User: What kind of surface does this antibody Fv cover on its target, a bacterial acyl carrier protein? Here are the sequences.

Target: MTRDEIIAGVNEILIEGFEVEPGVLKPEADLREDLELDSLDAVDLVVALEKKFKFRIQEPDARAMKKLGDIYDYIEKRPGGRKEEKSE

Starting design: VH: QVQLQQSGTELKKPGASVKISCKATGYTFTFHAMEWIKQRPGHGLEWIGEIYPGFGRTNYNENFKGKATFTANTSSNTVYMQLSSLTSEDSAVYYCARESVFIPFAYWGQGTLVTVSA VL: DIVMTQSQKFMSTSVGDRVSVTCKASQNVYRFLAWYQEKPGQSPKTLIYSVSRRHSGVPDRFTGSASGTDFTLTITNVQSEDLAEYFCQQDESFTYTFGGGTKLEIK

Computed backbone of the complex, before any changes:
Amino acid sequence: MTRDEIIAGVNEILIEGFEVEPGVLKPEADLREDLELDSLDAVDLVVALEKKFKFRIQEPDARAMKKLGDIYDYIEKRPGGRKEEKSE
Amino acid sequence: QVQLQQSGTELKKPGASVKISCKATGYTFTFHAMEWIKQRPGHGLEWIGEIYPGFGRTNYNENFKGKATFTANTSSNTVYMQLSSLTSEDSAVYYCARESVFIPFAYWGQGTLVTVSA
Amino acid sequence: DIVMTQSQKFMSTSVGDRVSVTCKASQNVYRFLAWYQEKPGQSPKTLIYSVSRRHSGVPDRFTGSASGTDFTLTITNVQSEDLAEYFCQQDESFTYTFGGGTKLEIK
């Protein structure tokens, strides 16, 4: 899965599910200040990301994500994928 | 406008396989999961599983592992579900449905009737 | 799996009435609850998502609400075209499950 596919998928969630303006979707954008997501939005966003990308996001990791770029990086790294690394 | 067009009615014998298709139009095919749902009279609706065409990933309801297999063709914007080793229990209407954020079955296909009889 | 229970399989009402279809989850599904309408001879259509949000084109006489794990679809000013089966469905877990359905009949 390419980074461009991750960006497109994440941005589609934010636009379609949270009505975020496309013009503010930059890696440096603050999730709370620039995207205007509150704490209830944060819970919903985590669930939407988990469903679209099919892995569980641990609560400490979710709290550490402050900027949009953090979400892209987290999905590209795929902490959930490590749970299956030895499934050979 | 989102539209999901499924293949037509199938009549099959026990032990055979069937492959039904769901052609998607009106959206970016690779950005959304496609869901599959089984409806039998008296048994309500059962989620079979999903395919993410953009990621090439599949997730199956445990009850359908080994029964259902999903594939996708991104050149034709079409998903497929194959049902193997058909029995009378597989006689049902099968729906594809496209997911949206917060709406797991936002748009539904017209359904495909599969009848399994000797 | 999360079991969704619609205890009333059939309900009868009259045009102009108010009717409530209920659904109970076997565990907390938070707001990950949707309602679908299946009219005779048609595929299901999404009515309500996230407990109380109407899908595009759904009349405002359809409303959804929750109390804990108890969920309600309310139809006010019932119309003859509301003759349908209504299903709840949860997507809190990765294994999505549906209620057994409630058939609404118009007298």

Expert: The surface in question is mostly helical, with acidic side chains and lysines set among a few hydrophobic residues. The starting design has no reliable placement on it. All structures and effects on binding here come from a model's assessment of the interface, not from measurement. Numbering runs sequentially along each chain, without an antibody scheme, and each trial builds on the best design so far, the reference.

User: What does heavy F55P/F102I with light F32Y/E92D do?

Expert: It is predicted to be damaging. Two heavy loops lose aromatic rings, and proline restricts the CDR-H2 backbone, but neither design docks reliably, so contacts cannot explain the result.

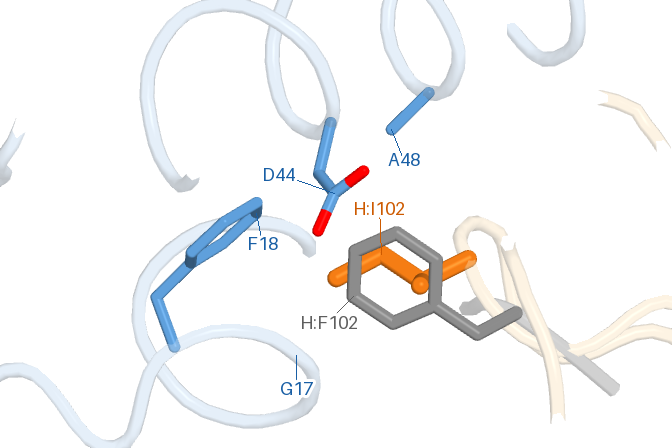
Heavy F102I is shown with the old side chain in gray, the new one in orange, and target G17, F18, D44 and A48 in blue. Only one of the repeated predictions is pictured each time, with dashes for its possible hydrogen bonds; the text goes by what most predictions agree on, which may be fewer bonds.

User: How about heavy G54Y/V101T?

Expert: This pair is also predicted to be damaging. A flexible CDR-H2 glycine becomes bulky and CDR-H3 gains a hydroxyl. With no settled pose, neither change can be singled out.

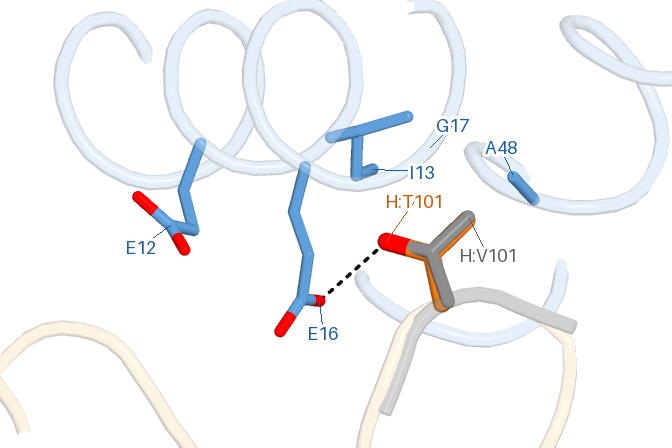
Heavy V101T appears with target E12, I13, E16, G17 and A48.

User: And heavy G54Y/I103R with light R31K?

Expert: The prediction is again a damaging effect. Besides the tyrosine, the trial adds a charge to CDR-H3 and swaps one basic residue for another in CDR-L1. Placement stays uncertain, and the start remains the reference.

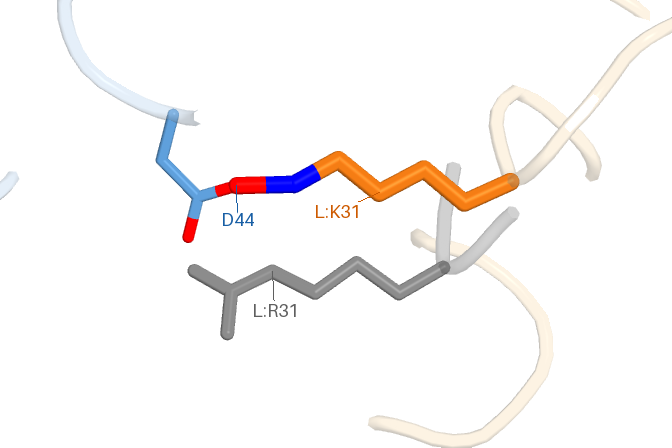
Light R31K is drawn with target D44.

User: What happens with heavy R57S/V101T?

Expert: It is predicted to be advantageous and becomes the reference. A defined pose emerges, with heavy T101 of CDR-H3 against target G17, while heavy S57 of CDR-H2 makes no lasting contact. Glycine leaves room on the helix for a compact side chain, and removing the arginine may ease the approach to a patch bearing lysines. Since heavy V101T also appears in a losing trial, the credit goes to the pair.

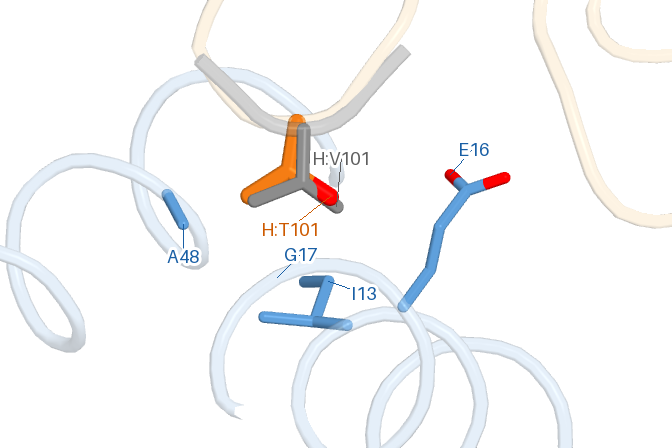
Heavy V101T is shown with target I13, E16, G17 and A48.

User: What about heavy Y52E with light F94S?

Expert: That is predicted to be severely damaging. In the reference, heavy Y52 of CDR-H2 rests on target K52, and light F94 of CDR-L3 lies across target E50, K54, F55 and R56. The variant has no dependable pose. Glutamate could attract lysine, but that probably cannot replace the broad packing of two rings.

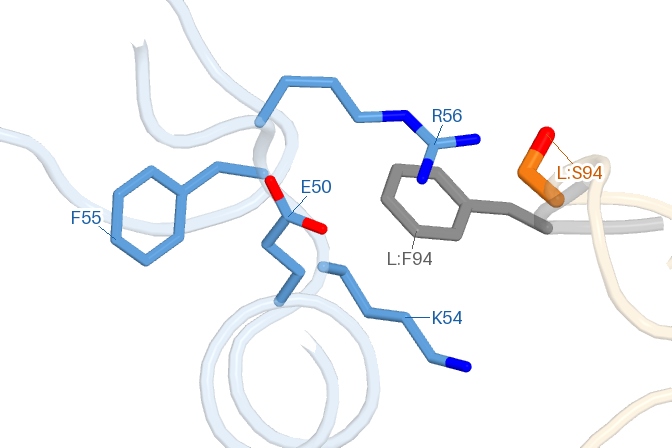
Light F94S is laid onto the earlier design's pose, with target E50, K54, F55 and R56.

User: How does heavy G54Y with light F94L/Y96S fare?

Expert: It is predicted to be highly damaging. Heavy G54 only grazes target E5, but light F94 covers the patch around target F55, and light Y96 hydrogen-bonds to target K54. The docking becomes uncertain, perhaps because leucine lacks the flat face and serine lacks the reach.

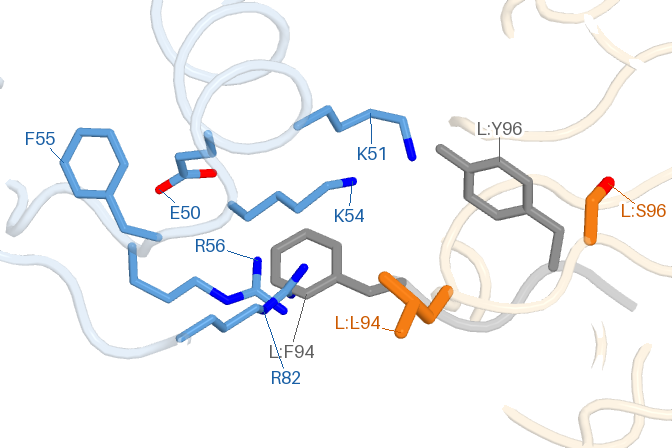
Light F94L/Y96S appears with target E50, K51, K54, F55, R56 and R82.

User: What comes of heavy Y52F/T101V/I103R with light R31N?

Expert: A strongly damaging effect is predicted, and the pose is no longer clear. Neutral asparagine cannot keep the salt bridge from light R31 to target D44. Heavy Y52 and T101, on target K52 and G17 respectively, lose their hydroxyls, and heavy 103, with no stable contact, gains a charge. Any of these could contribute.

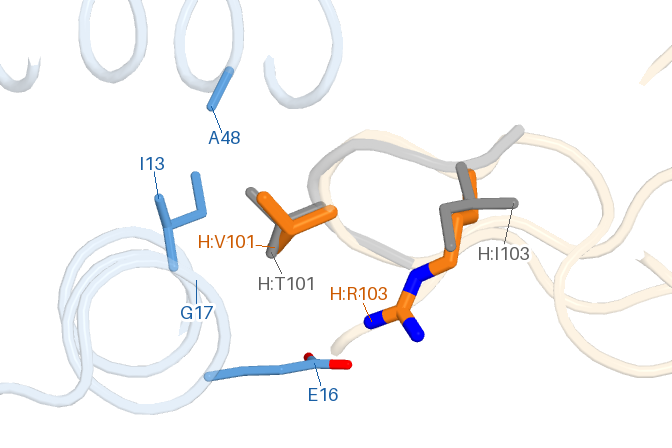
Heavy T101V/I103R is drawn with target I13, E16, G17 and A48.

User: And heavy F31R/F55V?

Expert: This is predicted to be very damaging. Heavy F31 in CDR-H1 leans on target E12 and has a backbone hydrogen bond to target K52, while heavy F55 nestles among target M1, E5, K52 and F53. Losing both rings plausibly strips away too much nonpolar surface, and the variant finds no reliable position.

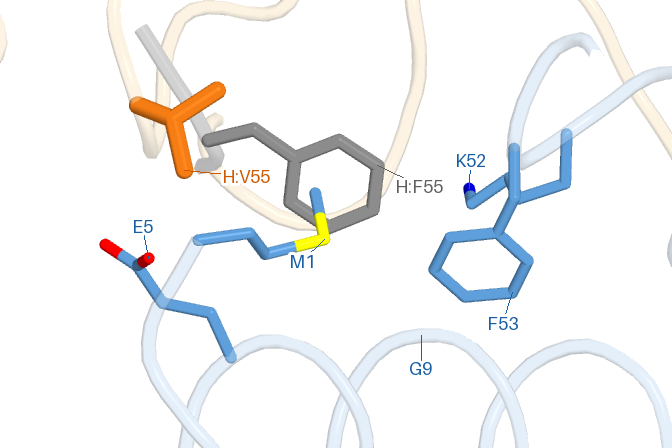
Heavy F55V is shown with target M1, E5, G9, K52 and F53.

User: What does heavy G54Y/T101V with light H55D/F94Y give?

Expert: The set is predicted to be severely damaging. Heavy G54 hardly meets target E5, and light H55 in CDR-L2 has no regular partner. The other changes remove a hydroxyl beside target G17 and add one to the ring on target F55. Altered polarity might explain why the pose is lost, but no change is isolated.

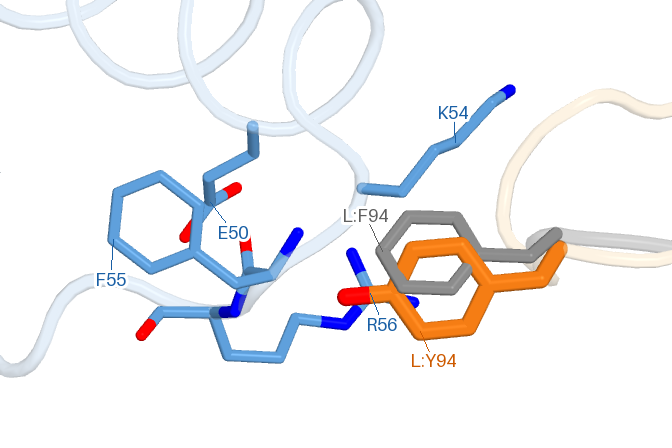
Light F94Y is overlaid on the earlier design's pose, with target E50, K54, F55 and R56.

User: How about heavy F31Y/F102R with light F32E/F94Y?

Expert: Strongly damaging, according to the prediction. Heavy F102 sits on target G17, F18 and D44, and light F32 on target V47. Charged replacements probably suit these partly hydrophobic spots poorly, even with target D44 nearby for the arginine. The rings on target E12 and F55 also gain hydroxyls, and no clear pose survives.

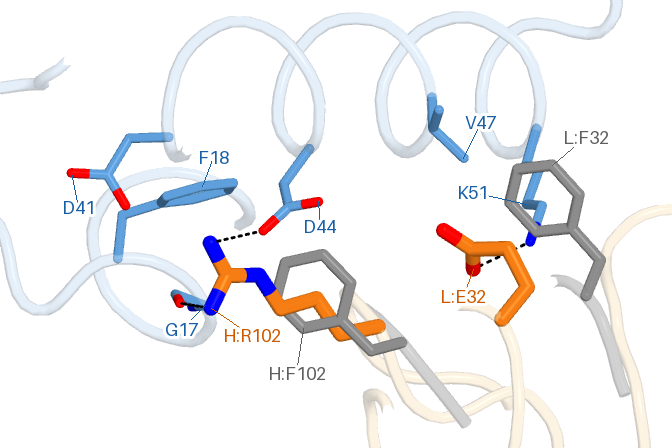
Heavy F102R and light F32E appear with target G17, F18, D41, D44, V47 and K51.

User: What is the effect of light R31S/D91Q?

Expert: It is predicted to be highly damaging. Serine gives up the salt bridge to target D44, while glutamine removes a negative charge from a CDR-L3 residue with a backbone hydrogen bond to target K51. Poorer charge matching may be why the placement turns uncertain.

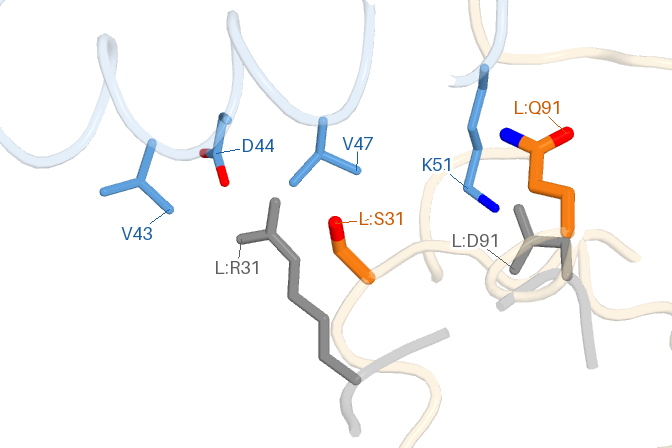
Light R31S/D91Q is drawn with target V43, D44, V47 and K51.

User: And heavy G54E/N59K?

Expert: These CDR-H2 changes are predicted to be very damaging. Heavy G54 lies by target E5 and heavy N59 against target K54, so each change brings like charges together. Repulsion is a reasonable inference, though the variant has no trustworthy pose to show it.

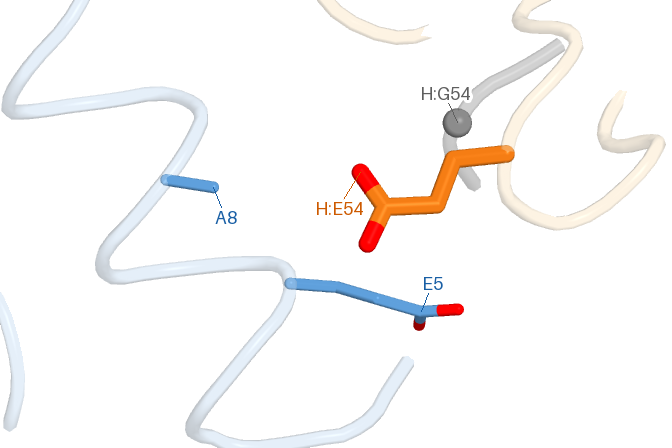
Heavy G54E is laid onto the earlier design's pose, with target E5 and A8.

User: What about heavy Y27N/F31M/G54Y with light R31K?

Expert: This combination is predicted to be advantageous and is carried forward as the reference. Flexible heavy M31 keeps the contacts with target E12 and K52, reaches target A8 and G9, and adds a backbone hydrogen bond to E12. Light K31 preserves the salt bridge to target D44. Heavy 54 still only brushes target E5, and heavy 27 still has no steady partner.

The pose shifts: heavy F29 and the backbone of heavy T30 engage target E12, light F32 gains target K51, and heavy Y52 leaves target K52. A closer fit of CDR-H1 along the helix may explain the gain, but it belongs to all four changes together.

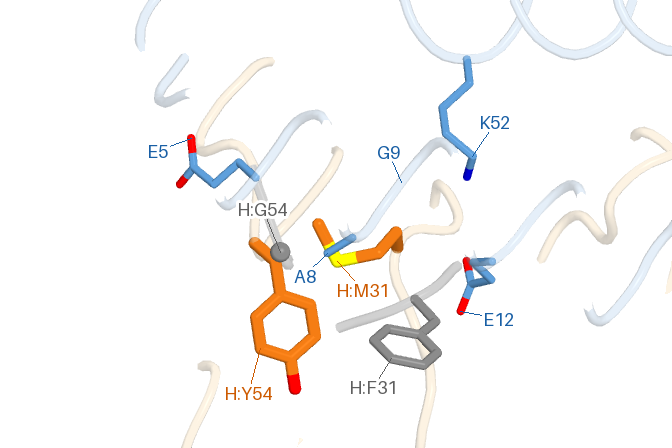
Heavy F31M/G54Y is shown with target E5, A8, G9, E12 and K52.

User: How does heavy I103R with light S93G do?

Expert: The prediction is that it is damaging. Heavy 103 goes from no stable contact to skimming target E16, and light 93 trades a faint touch on target R56 for a backbone hydrogen bond to target K51. However, target E12 loses its packing with heavy F29 and its backbone hydrogen bonds with heavy T30 and M31. Those distant losses may outweigh the local gains.

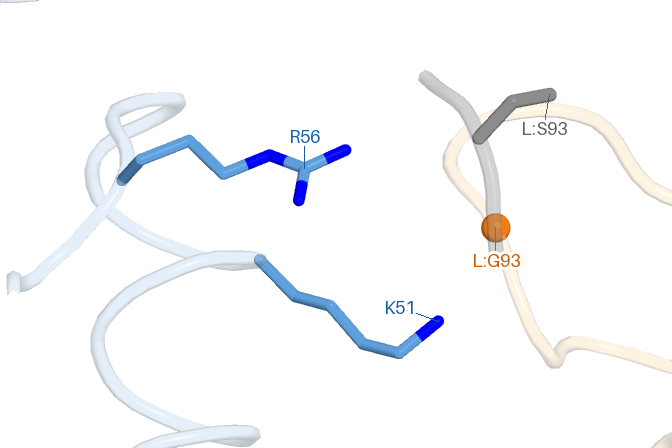
Light S93G appears with target K51 and R56.

User: What happens with heavy S57L and light F32S/S93R/F94V?

Expert: They are predicted to be severely damaging. Heavy S57 and light S93 only graze target E85 and R56, respectively. Light F32, however, covers target V47 and K51, and light F94 covers target K54, F55 and R56. Shrinking both aromatic side chains is a likely reason the pose dissolves.

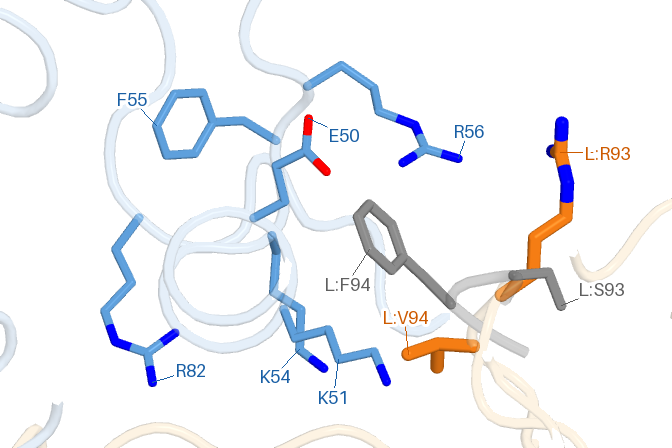
Light S93R/F94V is drawn with target E50, K51, K54, F55, R56 and R82.

User: And heavy T101A with light F32P?

Expert: A highly damaging result is predicted, with no reliable docking. In this reference, heavy T101 touches target G17 and hydrogen-bonds to target E16 through both backbone and side chain. Alanine lacks that hydroxyl, while proline removes the aromatic ring from target V47 and K51 and may distort CDR-L1.

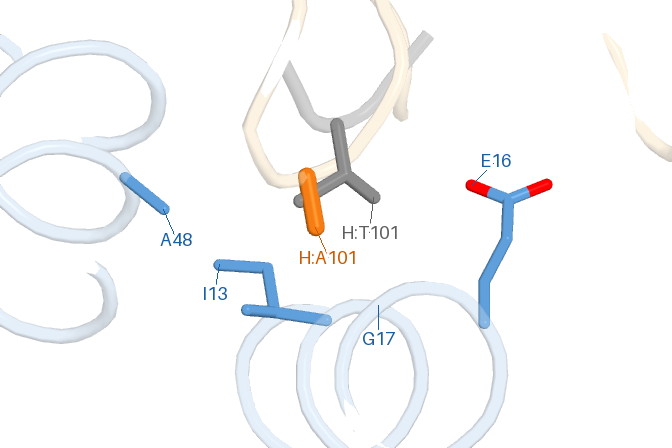
Heavy T101A is shown with target I13, E16, G17 and A48.

User: What does heavy A33L/M34F with light E92D do?

Expert: It is predicted to be advantageous, making it the reference. In CDR-H1, heavy L33 reaches target K51, where alanine had no lasting contact, and heavy 34 has no steady target partner before or after. The shorter light D92 loses a salt bridge and a backbone hydrogen bond to target R56.

As the pose shifts, heavy M31 moves from target A8 onto target M1, K52 and F53, and heavy F29 and T30 release target E12. The new nonpolar packing may more than repay these losses, though the changes are not tested separately.

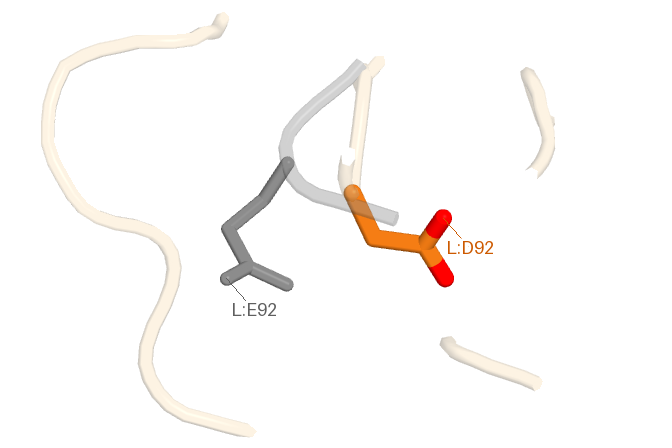
Light E92D is shown with the old binder laid onto the new pose and no target residue close enough to draw.

User: Which design is best overall?

Expert: This latest reference, carrying heavy Y27N/F31M/A33L/M34F/G54Y/R57S/V101T and light R31K/E92D. Together these changes are predicted to be strongly advantageous over the start, with moderate confidence in the modelled interface.

Final design: VH: QVQLQQSGTELKKPGASVKISCKATGNTFTMHLFEWIKQRPGHGLEWIGEIYPYFGSTNYNENFKGKATFTANTSSNTVYMQLSSLTSEDSAVYYCARESTFIPFAYWGQGTLVTVSA VL: DIVMTQSQKFMSTSVGDRVSVTCKASQNVYKFLAWYQEKPGQSPKTLIYSVSRRHSGVPDRFTGSASGTDFTLTITNVQSEDLAEYFCQQDDSFTYTFGGGTKLEIK

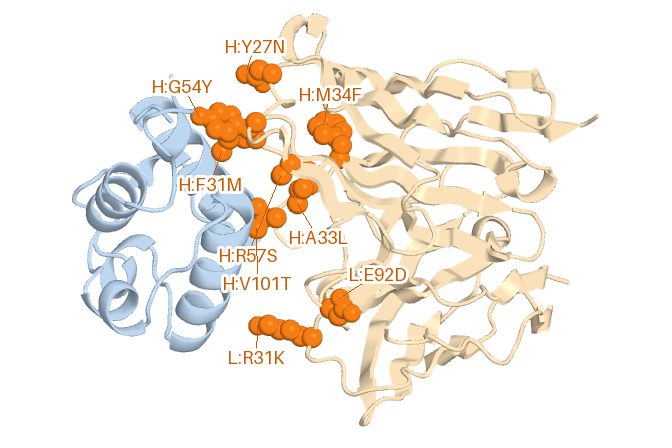
The whole final complex is shown with the target in pale blue, the binder in pale orange and the side chains that differ from the start as orange spheres.

User: What does this target want from a binder?

Expert: The predictions favor an interface carried mainly by the heavy chain. In CDR-H3, that means a small hydroxyl-bearing residue at heavy 101, against target I13 and G17 and bonded to E16, and an aromatic ring at heavy 102 over target G17, F18, D44 and A48. In CDR-H1, nonpolar heavy M31 and L33 cover target M1 and K51 to F53. In CDR-H2, aromatic heavy Y52 and F55 lie along target K52 to K54, while heavy Y54 meets target M1 and hydrogen-bonds to E5.

Around this packing they favor matched polar partners: heavy H32 for target E12, heavy S100 for target E16, acidic heavy E99 for target K51, and a basic residue at light 31 for target D44.

They disfavor combinations that shrink or charge the contacting aromatics, pair like charges, neutralize light 31, remove the heavy 101 hydroxyl or put arginine at heavy 103. Light F32 and F94 look worth keeping too, though they are not among the main final contacts. All of this rests on grouped changes, and context matters: heavy G54Y, heavy V101T, light R31K and light E92D each appear in both losing and winning trials.